A nanobody on the face of a bacterial thioredoxin-like protein

The target is a thioredoxin-like fold domain-containing protein from bacteria.

Target sequence: MENIAWTIKMFILKRQPGPGGYTCCGPIGQTSEQIQDLQAAIESATGCQVEVYNVGRFGAEQPPRMVVDLMSTLGIKALPIVIMNDEAVSIGKVTPEPIIAAIKAKLAA

The binder is a nanobody, a single antibody domain that reaches its target mainly through three loops, CDR1 to CDR3.

Starting binder sequence: QVQLVESGGGLVQVGGSLRLSCVVSGSIDSNYDIGWYRQAPGKRREMVADISSSGRAEYAGSVKGRFTISRDNAKKTSYLQMNNVKPEDTGVYYCRLDGWNFYWGQGTQVTVSS

Here is the predicted structure of the unmutated complex.
Amino acid sequence: MENIAWTIKMFILKRQPGPGGYTCCGPIGQTSEQIQDLQAAIESATGCQVEVYNVGRFGAEQPPRMVVDLMSTLGIKALPIVIMNDEAVSIGKVTPEPIIAAIKAKLAA
Amino acid sequence: QVQLVESGGGLVQVGGSLRLSCVVSGSIDSNYDIGWYRQAPGKRREMVADISSSGRAEYAGSVKGRFTISRDNAKKTSYLQMNNVKPEDTGVYYCRLDGWNFYWGQGTQVTVSS
């Protein structure tokens, strides 16, 4: 097995302060602290580099079609979406353990 | 490319104060959040404070009431005012710019001595 450090893309919605970060069903998205904790845990456990993208930020770039399609189907509960080699390996898991397990399973394949 | 440069770190006595600065350079509009993170030796990097593009701030529980984050969009600069510092505040302090991508600075060392 090659010892290649993979770049992983993690798409999130960063929680906005104030009312825009909440619905009648509770908060939406992840806080800066939650995003940092998740990124650090994944990088530490897998050795992979995690690139984080905030789908709530309108700018020069758009989310990949796969991310748009998943959000259209599942709503914001699809996030975080974790992509390796253009394949979604985790959808809607907000804790590091299932994400790490999915990444390690993909690396072993 | 976006670059972030932290400054203002150094040695500070317990109970003292220190002000950190983070200057953003490169081609980017002001539609970003910016935050301060810290890493002590042997520990993971943790969030300290975050300030949104509209100026709303959030803090880690361990620093609430002692640290204040601010930003000056005209100068593309964020400040972290650290008051009543404790030994556990020792570490390398990084700023992070949160746009579509997240960008890190190189860090500035803060050492709290008794």

Residues are numbered sequentially along each chain as shown, not by an antibody scheme. Every structure and outcome described here is computed, plausible but not tested by experiment.

In the starting model, CDR3 does much of the work. The binder's W100 lies against target residues F11, Y53, N54, V55 and P63 and hydrogen-bonds to E61, while F102 covers I35 and V52. Around this greasy center is a ring of charge: binder residues D33, D50 and D98 all form salt bridges with the target's K14, and D33 also reaches R57. In CDR2, S52 and R56 rest on the target's P17. Framework residues Y37, R45 and M47 meet the target helix around S32, E33 and Q36. This design is the first baseline.

1. The first mutant carries S54G, a change in CDR2. The predicted effect is neutral, and the baseline stays. Neither the old serine nor the new glycine has a lasting contact with the target, so the loss of a small hydroxyl side chain here probably costs little.

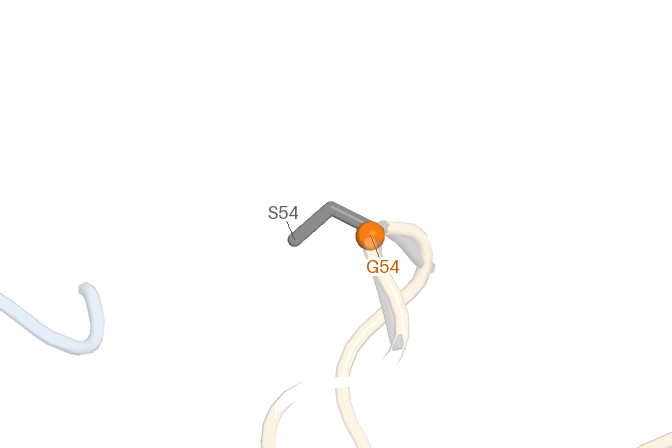
Close-up of S54G, with the old side chain in gray and the new residue in orange; no target residue, which would be blue, is close enough to be drawn. Only one of the repeated predictions is pictured each time, with dashes for its possible hydrogen bonds; the discussion ignores those that don't recur across predictions.

2. Two changes come together: D33I in CDR1 and D98Y in CDR3. The predicted effect is strongly negative, so the baseline is kept. In the baseline, both aspartates pair with the target's K14, and D33 also pairs with R57. The model cannot place this mutant reliably, so its new contacts cannot be read. Loss of negative charge facing two basic residues is a likely reason, though the pair does not show which change matters more.

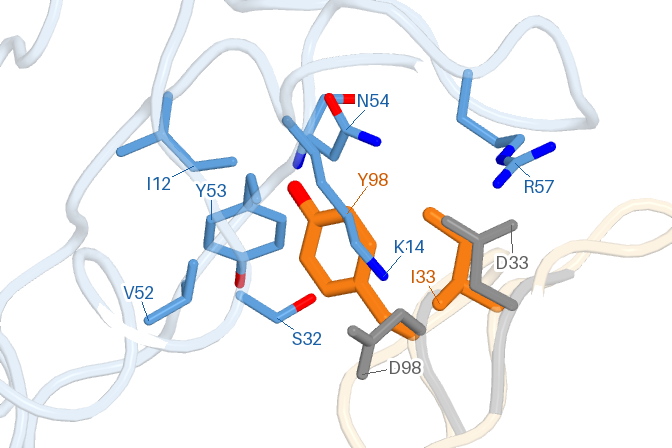
Close-up of D33I and D98Y, laid onto the earlier design's pose, near target residues K14, S32, Y53, N54 and R57.

3. The next mutant has S52N in CDR2. Here the predicted effect is positive, and the mutant becomes the new baseline. S52 only touches the target's P17; N52 keeps that contact and adds a hydrogen bond to Q16. The larger polar side chain plausibly helps by giving the loop a second partner. A contact between the binder's N31 and the target's R57 disappears, evidently at no net cost.

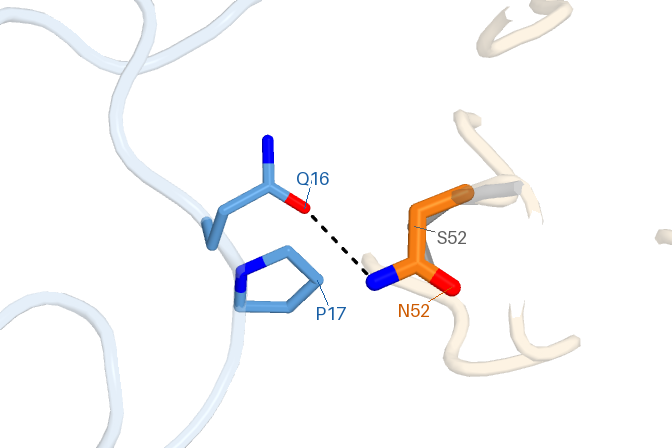
Close-up of S52N beside target residues Q16 and P17.

4. A57I places a bulkier side chain near the end of CDR2. The predicted effect is negative, and the baseline does not move. Position 57 has no steady target contact before or after the change, so any harm is indirect. Elsewhere, N52 loses its packing on the target's P17, M47 loses S32, and R96 loses a hydrogen bond to Q36. The added bulk may disturb the loop, but the contacts do not prove it.

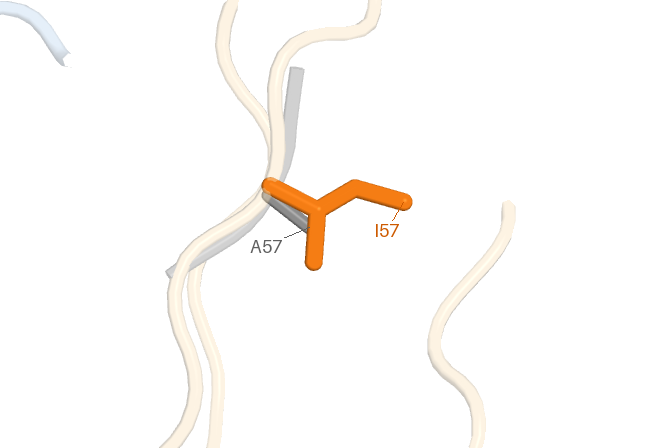
Close-up of A57I, with no target residue close enough to be drawn.

5. In CDR3, the change is N101K. The predicted effect is strongly positive, and K101 joins the baseline. N101 packs on the target's Y53. K101 keeps that contact, extends to E51 and forms a salt bridge with it. Opposite charges meeting at this spot are the likeliest source of the gain. The binder's D98 also gains a backbone hydrogen bond to R57, while the contacts from M47 to S32 and from R96 to Q36 are lost.

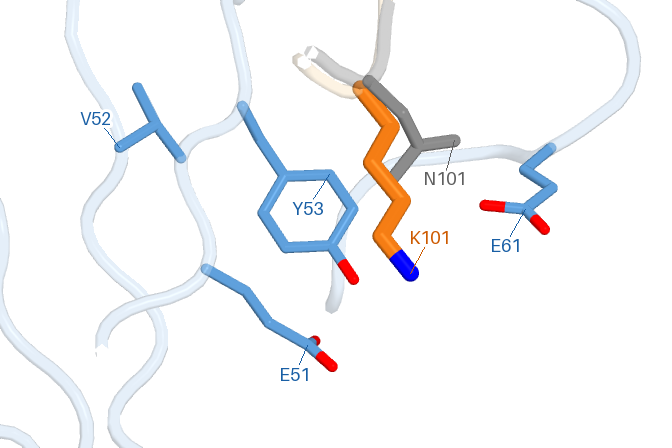
Close-up of N101K near target residues E51, V52, Y53 and E61.

6. This mutant combines R56G in CDR2 with F102Y in CDR3. The predicted effect is negative; the baseline remains as it was. G56 nearly loses the contact that R56 makes with the target's P17. Y102 still packs on I35 and V52 and keeps the backbone pairing with V52, but no longer packs on N54. Adding a polar hydroxyl to a greasy contact could be unfavorable, yet the two changes cannot be separated here.

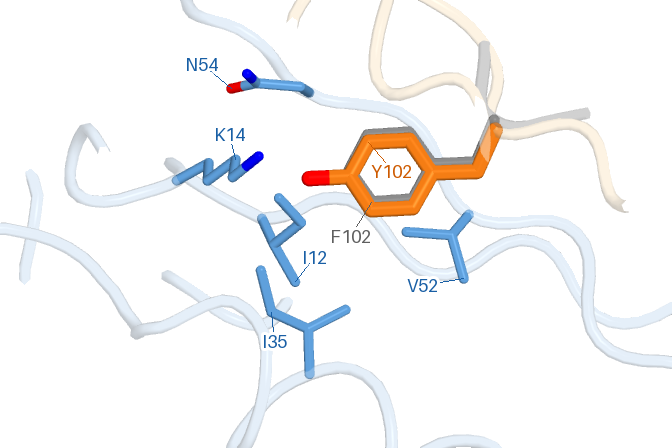
Close-up of F102Y against target residues I12, K14, I35, V52 and N54.

7. D29P alters CDR1. The predicted effect is neutral, and the baseline is retained. Neither D29 nor P29 holds a steady contact with the target. New hydrogen bonds from the binder's D33 and N52 to the target's Q16 appear in the model, but they bring no predicted gain.

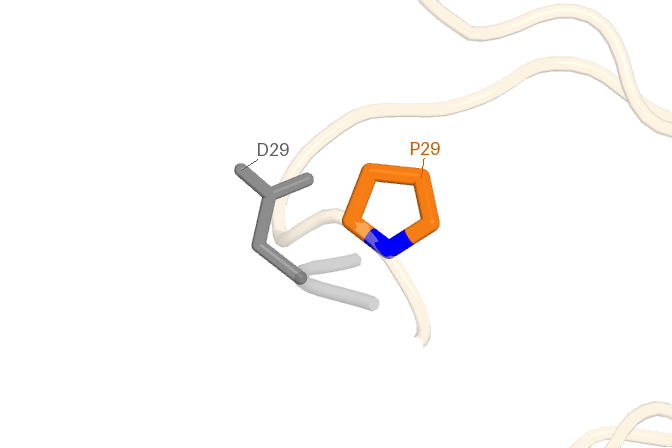
Close-up of D29P, where no target residue is close enough to be drawn.

8. I34M, also in CDR1, swaps one greasy side chain for another. Its predicted effect is neutral, leaving the baseline in place. With no steady target contact from either residue, and with similar polarity, little difference is expected.

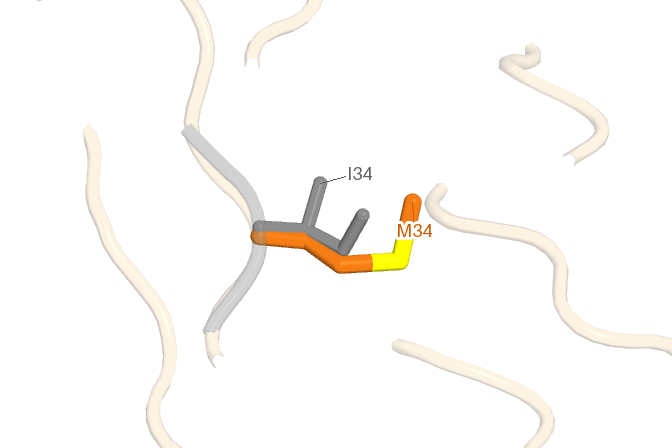
Close-up of I34M, where no target residue is close enough to be drawn.

9. The paired changes are N52L in CDR2 and W100Y in CDR3. The predicted effect is positive, and both enter the baseline. L52 still packs on the target's P17, a greasy match. Y100 covers less than W100: it gives up F11, V55 and F58 and the hydrogen bond to E61, but keeps Y53, N54, R57, E61 and P63 within its packing surface, along with the backbone pairing to N54. The binder's R44 gains a salt bridge with D37. Which change brings the benefit is not resolved.

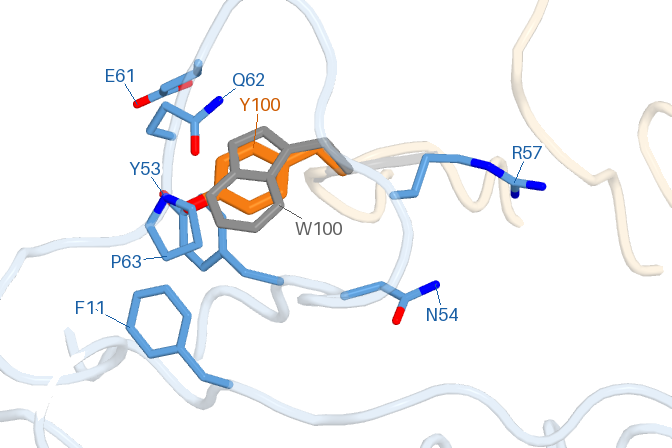
Close-up of W100Y near target residues F11, Y53, N54, R57, E61, Q62 and P63.

10. Two CDR1 changes, Y32S and D33N, are made at once. The predicted effect is strongly negative, and the baseline is unchanged. Position 32 has only a marginal contact with the target's R57 in either form. D33, however, forms salt bridges with K14 and R57, and N33 leaves just faint contact with both. Losing the negative charge is the plausible cause, although Y32S is not tested apart from it.

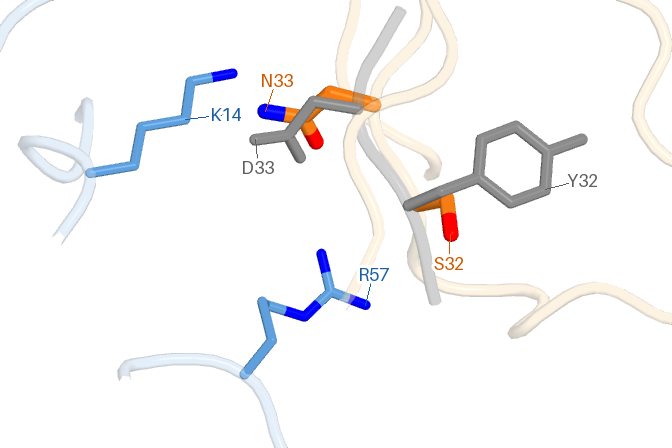
Close-up of Y32S and D33N near target residues K14 and R57.

11. R56G now appears alone. The predicted effect is neutral, so R56 stays in the baseline. The arginine's packing on the target's P17 vanishes with its side chain, as does a backbone hydrogen bond from N31 to R57, yet neither seems essential. This shifts suspicion for the earlier paired loss toward F102Y, with the caution that the baseline has since changed.

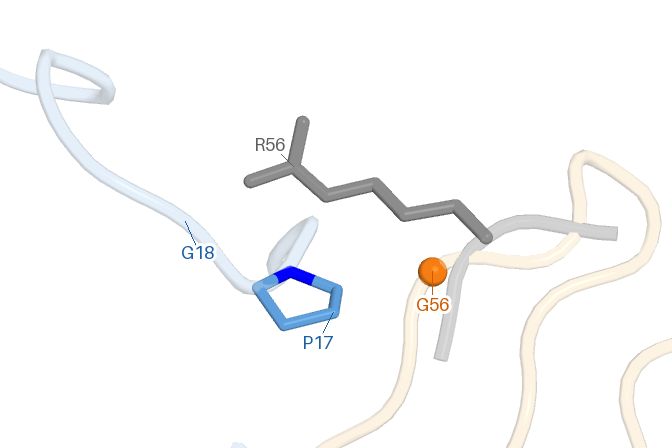
Close-up of R56G near target residues P17 and G18.

12. N31D is a CDR1 change facing the target's R57. The predicted effect is neutral, and N31 is retained. N31 already packs on R57 and hydrogen-bonds to it through both side chain and backbone. D31 keeps the packing and the backbone bond and replaces the side-chain bond with a salt bridge. One polar link takes the place of another, which may explain the even result.

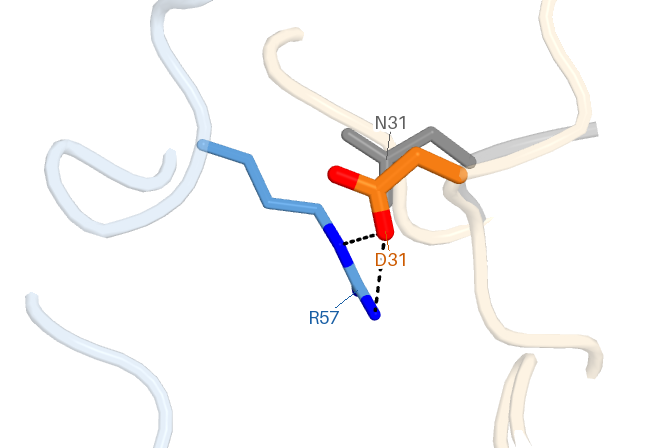
Close-up of N31D beside target residue R57.

13. N31D and R56G are now joined. The predicted effect is again neutral, with no move in the baseline. D31 forms its salt bridge with the target's R57, and G56 gives up P17. The binder's R44 exchanges its salt bridge with D37 for packing on A41, and D50 packs on S32. Together, the changes look as tolerable as each does alone.

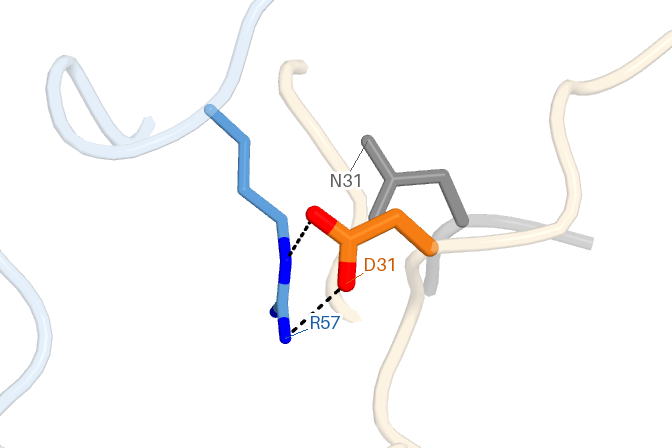
Close-up of N31D beside target residue R57, in the mutant that also carries R56G.

14. S53T in CDR2 is paired with Y100W in CDR3. The predicted effect is neutral, and Y100 remains in the baseline. T53, like S53, only grazes the target's R57. W100 spreads over more of the target, including F11, F58, G59 and Q62, and regains the hydrogen bond to E61, while R44 loses its salt bridge with D37. Both large aromatic residues seem to suit this surface, so wider contact alone does not ensure a better prediction.

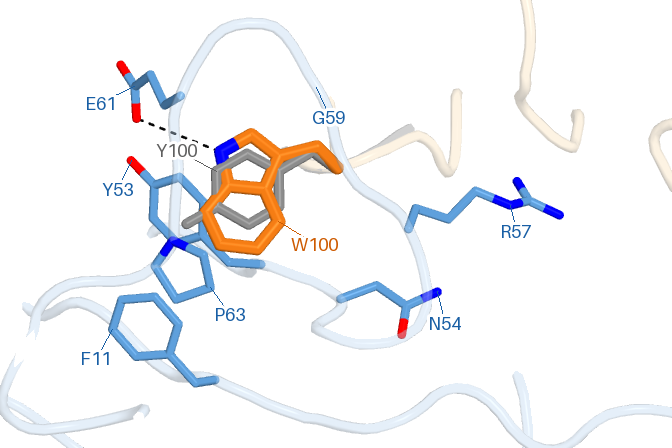
Close-up of Y100W among target residues F11, Y53, N54, R57, G59, E61 and P63.

15. L52N and R56G both fall in CDR2. The predicted effect is neutral; the baseline keeps L52 and R56. N52 packs on the target's P17 and hydrogen-bonds to its backbone, while G56 barely meets P17 and G18. Several framework contacts shift, including loss of the hydrogen bond from W104 to Q39. Position 52 appears to accept either a greasy or a polar side chain that can reach P17.

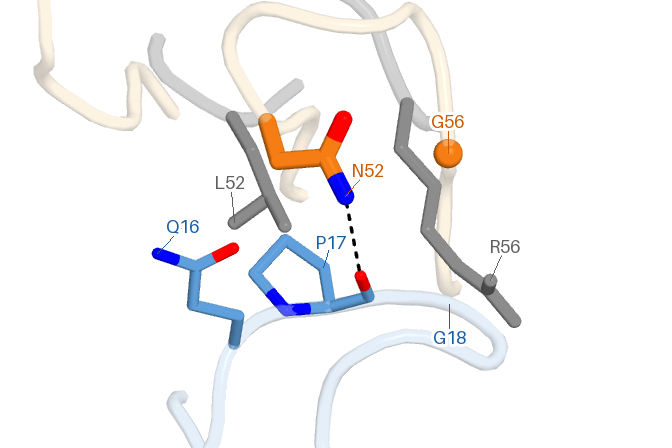
Close-up of L52N and R56G near target residues Q16, P17 and G18.

16. In CDR3, G99I adds a branched greasy side chain. The predicted effect is neutral, and the baseline holds. Both G99 and I99 only brush the target's N54 and R57. The binder's N31 loses its packing and side-chain hydrogen bond to R57, while R44 and D50 gain packing elsewhere. The contacts do not clearly explain why these shifts balance.

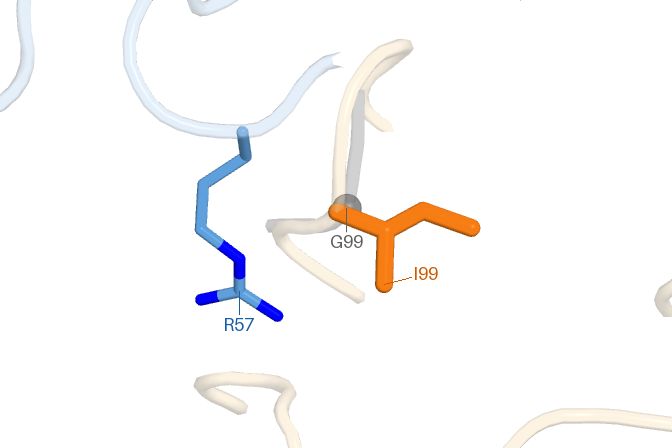
Close-up of G99I near target residue R57.

17. D50L in CDR2 is combined with D98G in CDR3. The predicted effect is strongly negative, and the baseline stands. D50 and D98 each form a salt bridge with the target's K14; D50 also hydrogen-bonds to S32, and D98 to R57 through its backbone. L50 hardly touches K14, and G98 hardly touches R57. Removing two negative charges beside a lysine is a likely reason, but the share of each is unknown.

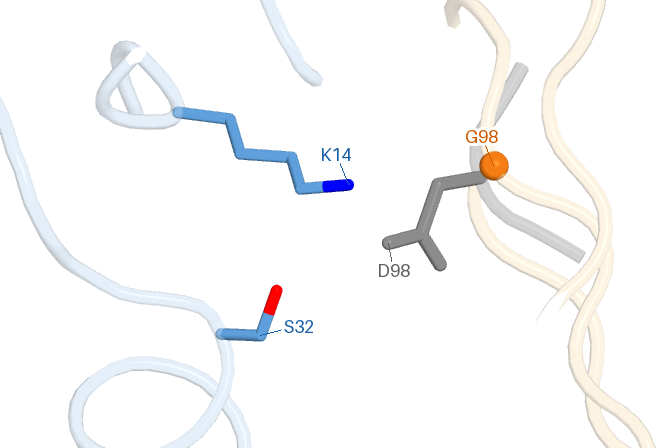
Close-up of D98G near target residues K14 and S32.

18. S53A trims a CDR2 hydroxyl. The predicted effect is neutral, and S53 is kept. Serine and alanine alike make only slight contact with the target's R57, so the hydroxyl appears to contribute little.

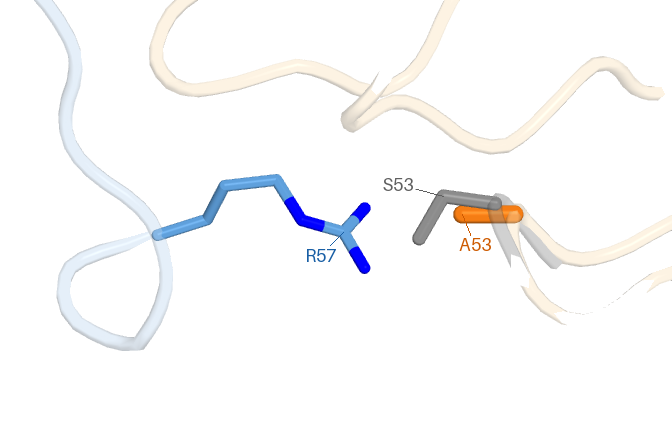
Close-up of S53A near target residue R57.

19. Y100D and K101S change neighboring CDR3 residues. The predicted effect is strongly negative, and the baseline is not replaced. D100 keeps the backbone pairing with the target's N54 but loses most of the aromatic packing and sits near E61, a like charge. S101 still touches Y53 but no longer pairs with E51. Lost aromatic surface and misplaced charge could both contribute; the pair leaves their shares open.

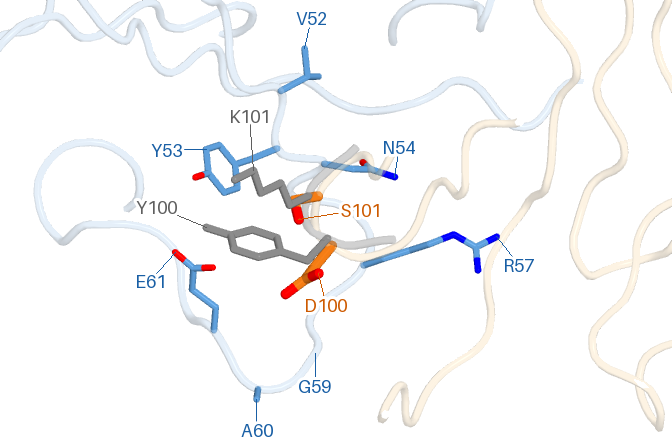
Close-up of Y100D and K101S near target residues V52, Y53, N54, R57 and E61.

The best design overall is therefore the baseline that carries S52L, W100Y and N101K relative to the start. Its predicted improvement over the starting design is large, and its modelled interface is confident.

Final binder sequence: QVQLVESGGGLVQVGGSLRLSCVVSGSIDSNYDIGWYRQAPGKRREMVADILSSGRAEYAGSVKGRFTISRDNAKKTSYLQMNNVKPEDTGVYYCRLDGYKFYWGQGTQVTVSS

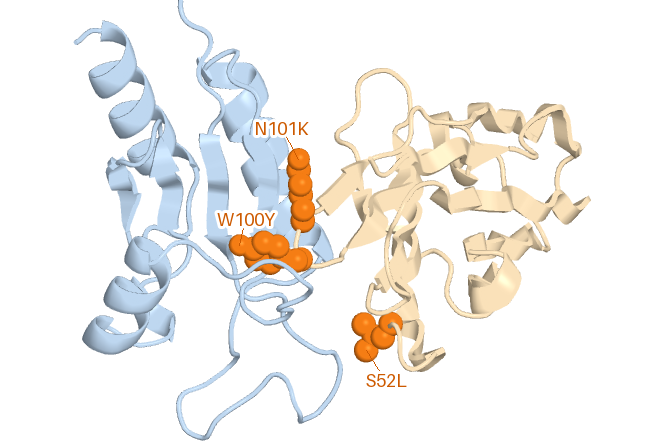
The whole final complex, with the target in pale blue, the binder in pale orange and the side chains that differ from the start as orange spheres.

What this target wants from a binder

The predictions favor a nanobody that matches the target's charges around an aromatic center. Negative side chains at binder positions 33, 50 and 98 suit the target's K14, with D33 also serving R57. Every mutant that removes charge there fares far worse, but always alongside another change, so no single aspartate can be ranked. At position 101, lysine is the clearest individual gain, pairing with E51 while touching Y53.

Position 100 favors a large aromatic residue over Y53, N54 and P63. Tyrosine and tryptophan both appear suitable; aspartate, tested together with the loss of K101, does not. Phenylalanine at 102 is the safer choice against I35 and V52, though the case against tyrosine is indirect. At position 52, asparagine or leucine can meet P17.

Positions 29, 31, 34, 53, 54 and 99 tolerate the changes tried, and R56 seems dispensable in the later baseline. Position 57 is best kept small, since isoleucine is predicted to hurt even without touching the target. Above all, the predictions advise against giving up negative charge near K14 or placing it near E61. They also caution that an added contact, even a salt bridge such as that of D31, need not improve predicted binding.